Designing a minibinder against a prefoldin subunit

The target was a prefoldin subunit: MRTTGERMDNMEQLQVVVNEVQSARQQLANLRAQVLELETTLESVKTQPADLALHQQMGGVMVEVSDREALVKELDQTLKALKEHLERFAGREAELLATYDQLKQMLSGSENA

The starting minibinder was: PRRITLIVILVRDGVVTATIIYRDDDDDDDVRVLSVRVPVGDDGPEAAIRRALRAARRRLRRL

Modelled complex:
């Protein structure tokens, strides 16, 4: 005599997971926008005319960039780290979607039983 | 709190772009990025840089 109580618990769990999937998709879109922004910055640094200003700040000190190749390397490393962050979060979203599918199957199975 | 690790400032085509690279103190492995764009006004590019940095700091506080 646990069918109705189990269905209500599974329905509540499904709603929680739906909310988590929606939140994860918003955050994933935000991370993708950050990747695009950094890619745009990197391209702009690479194409900045030598006679136009380029500055950086590290550790609270603002300096004119004297070694643009070093800055490009730093930005490339940062872009790699950001893409790894994106990949980790995309993996978590995939896990949430698998949980959603599992709960949906359990609800369908519960109704048929 | 957020820790800024790099700010790149680029003045080009009458626009200042400040790109902020930062990390959360609680999550050192995850880098984050935001950009602010401010037009260079009649008061010149240095004033626009200051406005861009203030706008970036304000956005960081809202995050």
């Amino acid at each position: 005599m646990r069918t109705t109580g189990e269905r209500m618990d599974n329905m509540e769990q499904l709603q929680v997971v739906v909310n988590e999937v929606q939140s994860a998709r918003q955050q994933l879109a935000n991370l993708r926008a950050q990747v695009l922004e950094l890619e745009t910055t990197l391209e702009s640094v690479k194409t900045q005319p030598a006679d136009l200003a380029l500055h950086q700040q590290m550790g609270g000190v603002m300096v004119e960039v004297s070694d643009r190749e070093a800055l490009v390397k730093e930005l490339d490393q940062t872009l790699k780290a950001l893409k790894e962050h994106l990949e980790r979060f995309a993996g978590r979203e995939a896990e949430l979607l698998a949980t959603y599918d599992q709960l949906k199957q359990m609800l369908s199975g519960s109704e048929n039983a | 709190p957020r820790r800024i690790t790099l700010i790149v400032i680029l003045v080009r085509d009458g626009v200042v772009t400040a790109t902020i690279i930062y990390r959360d103190d609680d999550d050192d492995d995850d880098v984050r990025v935001l950009s602010v764009r401010v037009p260079v006004g009649d008061d010149g590019p240095e004033a626009a840089i200051r406005r861009a940095l203030r706008a970036a700091r304000r956005r960081l506080r809202r995050l």

All structures and binding effects described here were computed, not measured.

The variant Asp30Asn/Ser35Ala was predicted to bind more tightly than the starting design and became the current lead. In a binder loop, Asn30 exchanged a salt bridge with target Arg88 for a hydrogen bond, and lay against target His85 without the former hydrogen bond. On the binder's third strand, Ala35 lost serine's hydrogen bond to target Glu37 but stayed in contact, while binder Val33 gained packing against target Gln34. The lost polar links were apparently dispensable, though neither replacement could be credited alone.

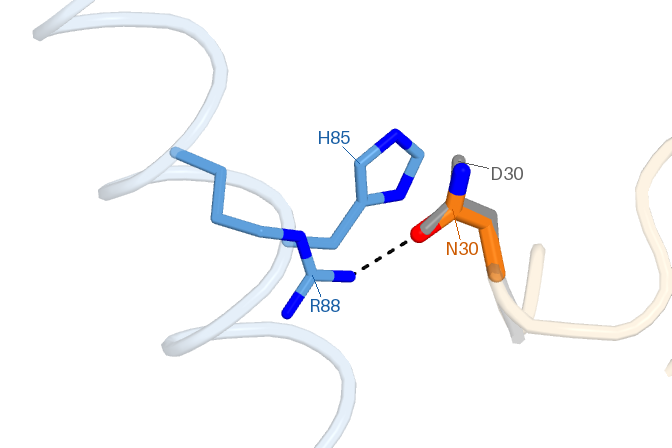
Asp30Asn beside target His85 and Arg88, with the old side chain gray, the new one orange and target residues blue. Dashes in these pictures mark polar contacts in a single prediction; the description keeps to bonds found in a majority of the models.

With Ile9Phe/Leu10Ala/Arg12Asn/Val33Ser, predicted engagement with the target fell sharply. No reliable complex emerged, so only the old contacts offered clues. Binder Ile9 had touched target Met62, Leu10 had rested against target Val45 and Leu54, Arg12 had hydrogen-bonded to target Ser44 and Thr47, and Val33 had covered target Leu38 and Leu82. Disturbing all these together probably removed too much support.

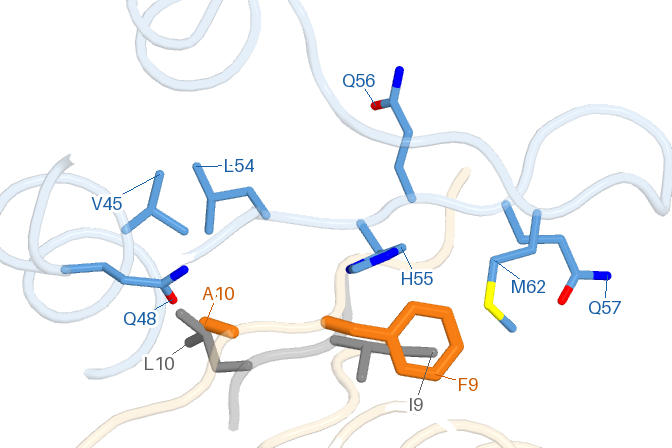
Ile9Phe and Leu10Ala with target Val45, Gln48, Leu54, His55 and Met62.

Leu53Val was predicted to be a wash and was not kept. This position on the binder's helix grazed target Met62 as leucine and target Gln57 as valine, so there seemed little contact to lose.

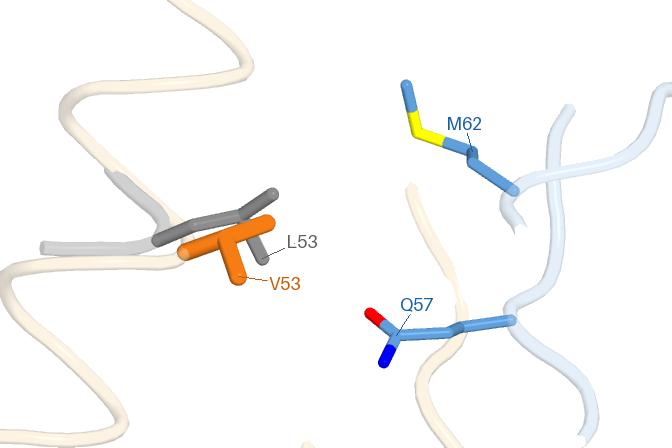
Leu53Val near target Gln57 and Met62.

The Ile21Val/Val33Lys variant was modelled as a far weaker binder than the current lead, and its placement was uncertain. Ile21, on the binder's second strand, had leaned on target Thr78, and binder Val33 on target Leu38 and Leu82. Burying a lysine against leucines costs its charge the surrounding water, a plausible source of trouble here.

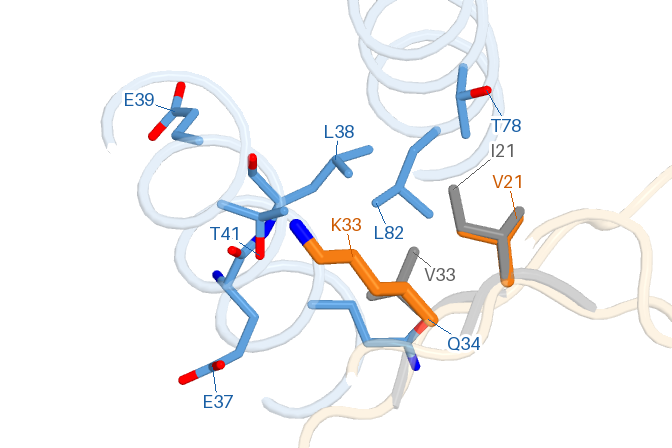
Ile21Val/Val33Lys overlaid on the lead's pose, with target Gln34, Leu38, Thr78 and Leu82.

Introduced into the binder, Leu6Lys/Ile21Val left predicted affinity about the same, and the lead stood. Binder Lys6 kept leucine's contacts with target Gln56 and Glu74, adding a hydrogen bond to the former and a salt bridge to the latter. Binder Val21 still reached target Thr78. Its tolerance here pointed to Val33Lys as the likelier culprit in the preceding variant.

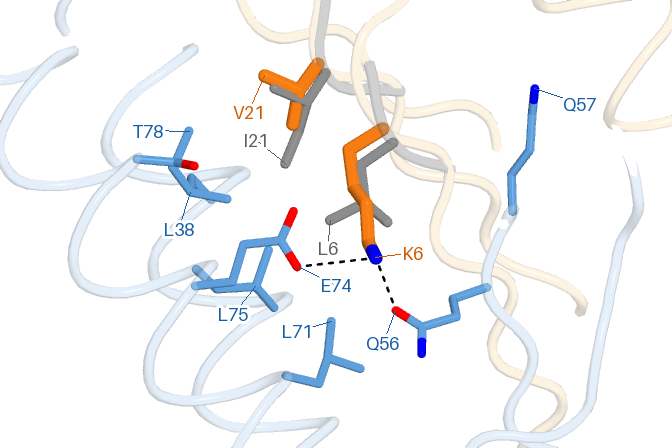
Leu6Lys/Ile21Val with target Gln56, Leu71, Glu74 and Thr78.

Ile7Ser/Arg12Tyr was predicted to bind more loosely than the current lead. Binder Ser7 retained the backbone hydrogen bond to target Gln57 but lost isoleucine's packing there. Binder Tyr12 lay against target Leu52, abandoning arginine's hydrogen bonds to target Thr47 and the Ser44 backbone. Either loss could have mattered, and backbone pairing alone seemed insufficient to preserve the fit.

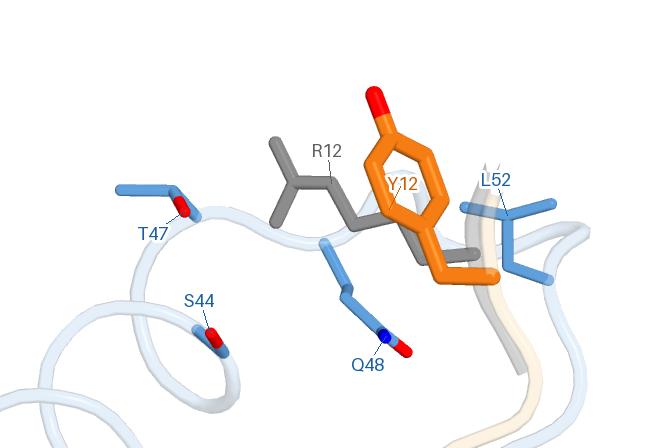
Arg12Tyr with target Ser44, Thr47, Gln48 and Leu52.

The Ile9Phe/Leu10Lys variant's modelled grip on the target weakened. Binder Phe9 kept its backbone bond to target His55 and touched both that residue and Met62. Binder Lys10, however, retained only target Ser44, losing Val45, Gln48 and Leu54, and neighboring binder Val11 and Arg12 lost hydrogen bonds. This suggested that a charge suited the largely nonpolar site poorly, although phenylalanine may have shared the blame.

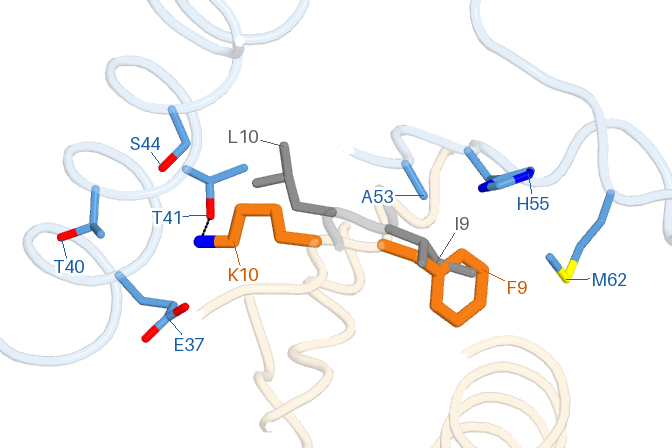
Ile9Phe/Leu10Lys with target Thr41, Ser44, His55 and Met62.

Leu6Trp/Ile9Val/Arg37Lys/Leu53Ile was a large predicted setback, with no trustworthy bound arrangement. Binder Leu6 had fitted against target Gln56 and Glu74, where tryptophan might have been too bulky. The other replacements altered binder side chains near target Met62 and the partner in a salt bridge to target Glu37, so the cause remained unresolved.

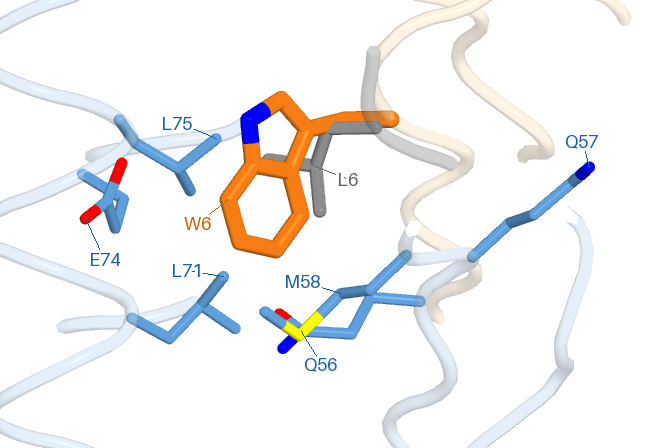
Leu6Trp among target Gln56, Met58, Leu71 and Glu74.

The Ile7Leu/Asp29Ala variant was computed to be a weaker binder than the current lead. Binder Leu7 preserved the backbone bond and packing with target Gln57, and binder position 29 only brushed target Arg88 before and after, so local contacts did not explain the result. Elsewhere some contacts formed, while binder Val11 left target Ala53 and binder Val33 left target Leu82, hinting at a shifted fit.

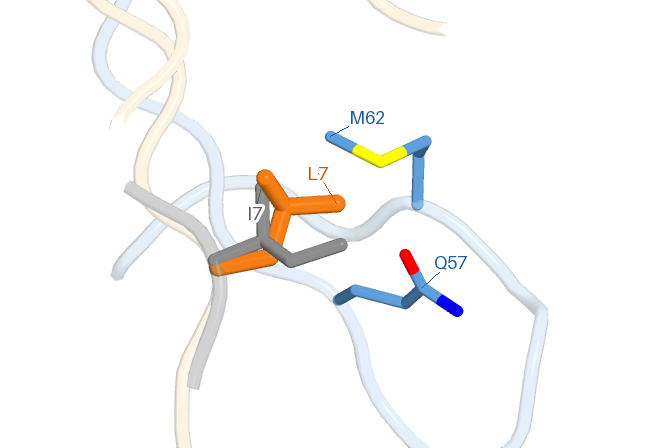
Ile7Leu beside target Gln57 and Met62.

Placing Val8Lys/Leu10Met in the binder severely compromised predicted affinity and left no dependable model of the complex. Binder Val8 had contacted target Thr41 and Leu71, while Leu10 had reached target Val45 and Leu54. Alternate residues on a strand point the same way, and a long, charged lysine probably fitted this buried face badly. Methionine's part could not be separated.

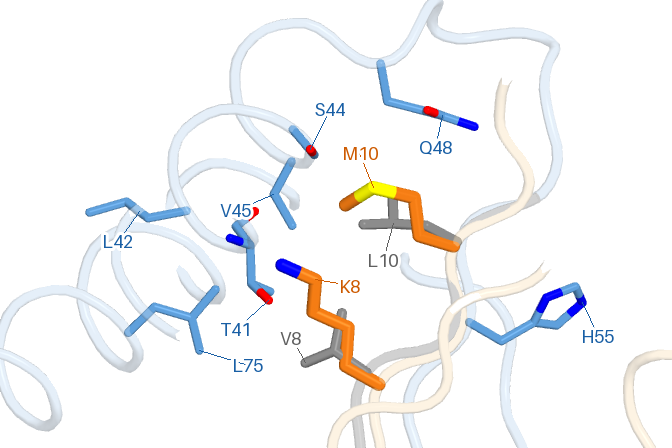
Val8Lys/Leu10Met overlaid on the lead's pose, with target Thr41, Ser44, Val45 and Gln48.

Asn30Gly was predicted to bind on par with the current lead and was not adopted. Glycine gave up the contacts with target His85 and Arg88, but binder Asp29 formed a salt bridge to that arginine and binder Arg32 hydrogen-bonded to the histidine. Neighbors in this polar loop seemed able to stand in for one another.

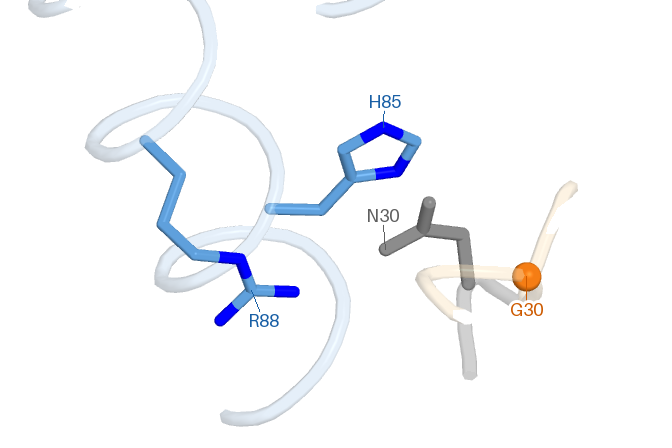
Asn30Gly beside target His85 and Arg88.

With Val31Pro/Ile49Arg, predicted engagement intensified, making this variant the current lead. Binder Pro31 kept valine's contacts with target Thr78 and Ala81, though not Leu82. On the binder's helix, Arg49 reached target His55, whereas isoleucine had made no lasting contact. Binder Arg12 also gained a hydrogen bond to target Gln48, while binder Val11 lost its hold on target Ala53. A stiffer loop, the longer reach from the helix, or both could have helped.

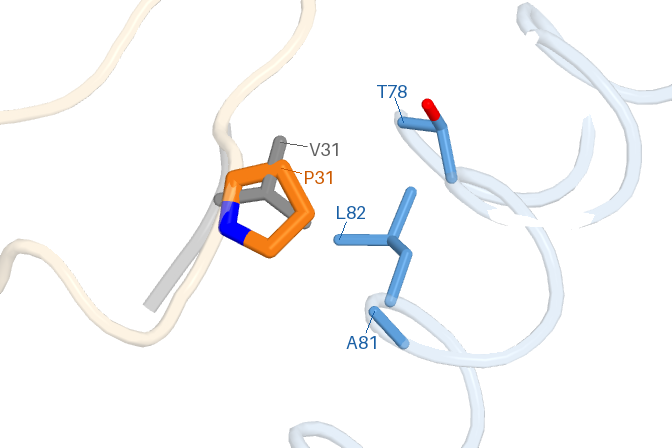
Val31Pro with target Thr78, Ala81 and Leu82.

Leu10Ile was a predicted improvement and was carried forward. Binder Ile10 kept target Ser44 and Leu54 but no longer touched Val45 or Leu52, so the contacts did not explain the gain. Isoleucine branches next to the backbone and generally favors strands, so it may have steadied the binder's first strand while remaining nonpolar. Whatever the mechanism, the credit belonged to this single replacement.

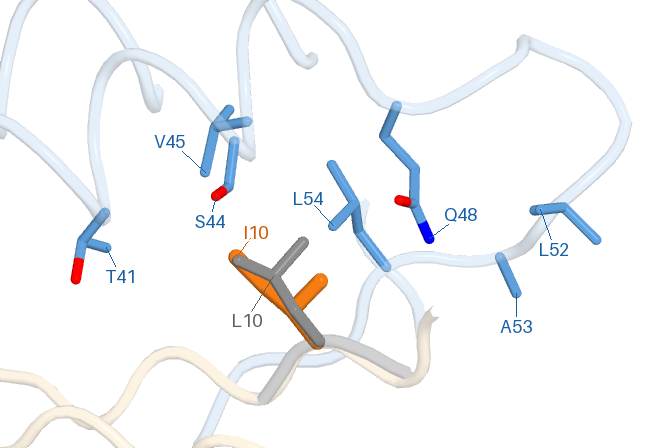
Leu10Ile among target Ser44, Val45, Leu52 and Leu54.

The Leu6Pro/Ile10Pro/Val33Phe/Pro45Ser variant was modelled as a much weaker binder and could not be positioned reliably. Binder Leu6 had touched target Gln56 and Met58, and Ile10 target Ser44 and Leu54. Proline lacks a backbone hydrogen-bond donor and could have distorted their strand. Phenylalanine might also have crowded target Leu38, whereas binder Pro45 had made no persistent target contact.

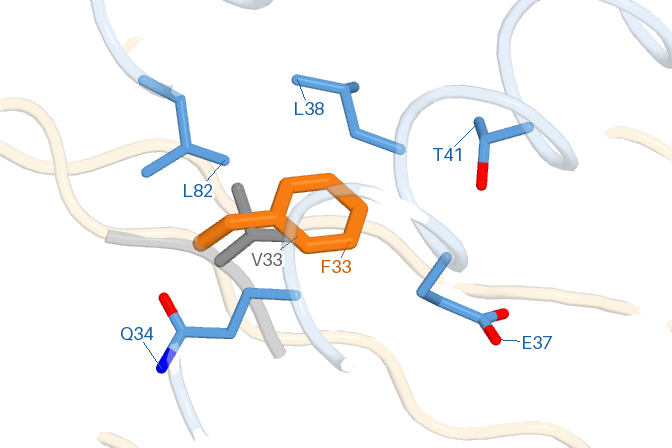
Val33Phe with target Gln34, Glu37, Leu38 and Leu82.

Introduced together, Pro1Gly/Ile9Val/Val11Leu/Leu53Val improved predicted affinity, and all were carried into the current lead. Binder position 1 stayed off the interface, Val9 preserved the contacts with target His55 and Met62, and Leu11 kept the backbone bond to target Gln48. The binder's helix engaged differently: Val53 settled against target Gln57, Arg49 hydrogen-bonded to target His55, and Arg57 switched from target Gln57 to the Gly59 backbone. Better seating of the helix was a plausible reason, but Leu53Val alone had earlier been neutral, so the credit went to the combination.

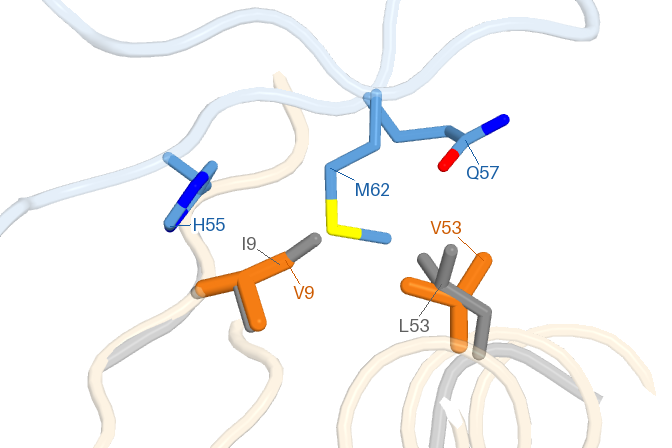
Ile9Val and Leu53Val with target His55, Gln57 and Met62.

Val9Thr/Arg12Ile was predicted to bind far more loosely than the current lead. Threonine resembles valine in shape but is polar, and binder Thr9 kept its backbone bond while losing packing against target His55 and Met62. Binder Ile12 could not reproduce arginine's hydrogen bonds to target Ser44, Thr47 and Gln48. The binder's helix also lost contacts, suggesting that the damage spread beyond the strand.

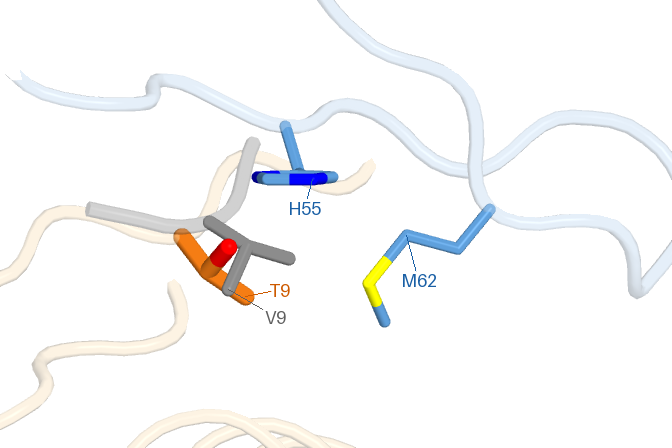
Val9Thr beside target His55 and Met62.

The modelled engagement of Leu6Arg/Arg12Met/Ile21Val/Ala35Tyr faded greatly. Binder Arg6 gained a hydrogen bond to target Gln56 and a salt bridge to Glu74, but binder Met12 lost arginine's hydrogen bonds and Val21 scarcely reached target Thr78. Binder Tyr35 lay against target Glu37, whose salt bridge with binder Arg37 disappeared. The new polar links apparently could not offset these scattered losses.

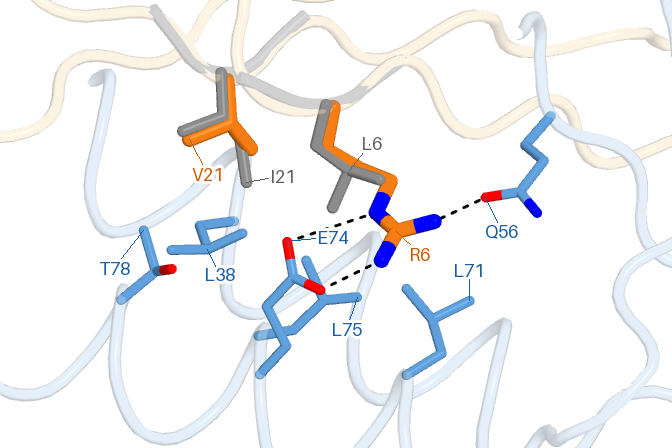
Leu6Arg and Ile21Val with target Gln56, Leu71, Glu74, Leu75 and Thr78.

Ala35Val made little predicted difference, so alanine stayed. Either side chain rested against target Glu37, while binder Val33 shifted its packing from target Glu37 to Gln34. The site seemed to accept a little more bulk without rewarding it.

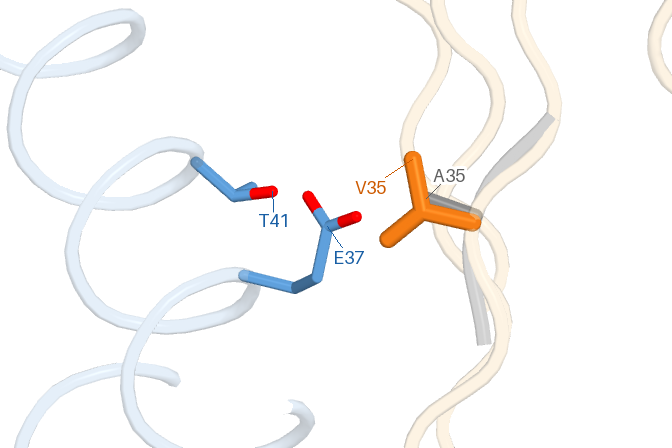
Ala35Val beside target Glu37 and Thr41.

The Thr5Leu/Ala35Asp/Arg37Gln/Val53Thr variant was predicted to be a weaker binder than the current lead and was not kept. Binder Asp35 put a negative charge near target Glu37, just as Gln37 removed the binder's salt bridge to it. Binder Thr53 only skimmed target Gln57, and position 5 lost a marginal contact with target Glu74. Charge repulsion was a reasonable suspect, though it was not tested separately.

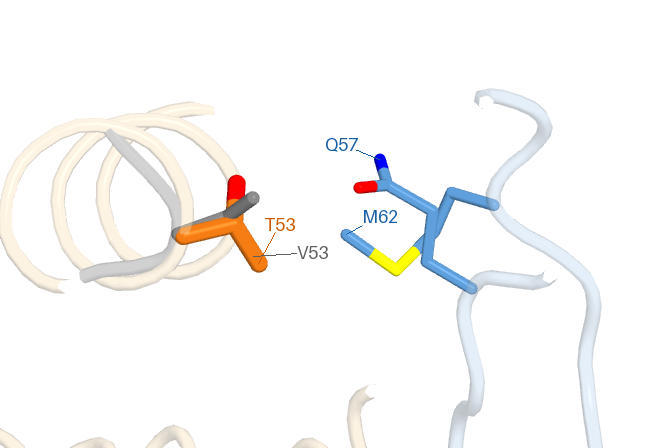
Val53Thr near target Gln57 and Met62.

The best design overall, predicted to bind far better than the start, carried Pro1Gly/Ile9Val/Leu10Ile/Val11Leu/Asp30Asn/Val31Pro/Ser35Ala/Ile49Arg/Leu53Val. Its sequence was: GRRITLIVVILRDGVVTATIIYRDDDDDDNPRVLAVRVPVGDDGPEAARRRAVRAARRRLRRL

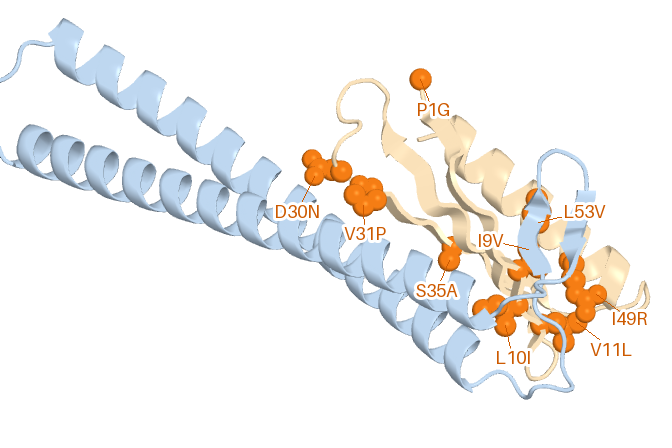
The whole final complex, with the target pale blue, the binder pale orange and side chains that differ from the start as orange spheres.

The predictions favored a binder whose first strand paired, through positions 7 and 9, with the backbone of target Gln57 and His55. Along that strand they preferred compact, branched, nonpolar side chains: Ile7, Val8, valine or isoleucine at 9, and Ile10, the only improvement traced to a single replacement. They also favored binder Arg12, hydrogen-bonded to target Ser44, Thr47 and Gln48. Every variant lacking it fared worse, although each carried other replacements too.

Beyond that strand, the favored binder kept Thr19 against target Thr41, Ile21 against target Thr78 and Val33 against target Leu38. It met target Glu37 with a small, uncharged residue at 35 and a positive Arg37. Binder Pro31 and helix contacts from Arg49, Val53 and Arg57 accompanied predicted gains, while position 30 was forgiving. The predictions argued, mostly from combined replacements, against prolines in the first strand, lysine at binder positions 8, 10 or 33, small polar residues at 7 or 9, and negative charge beside target Glu37.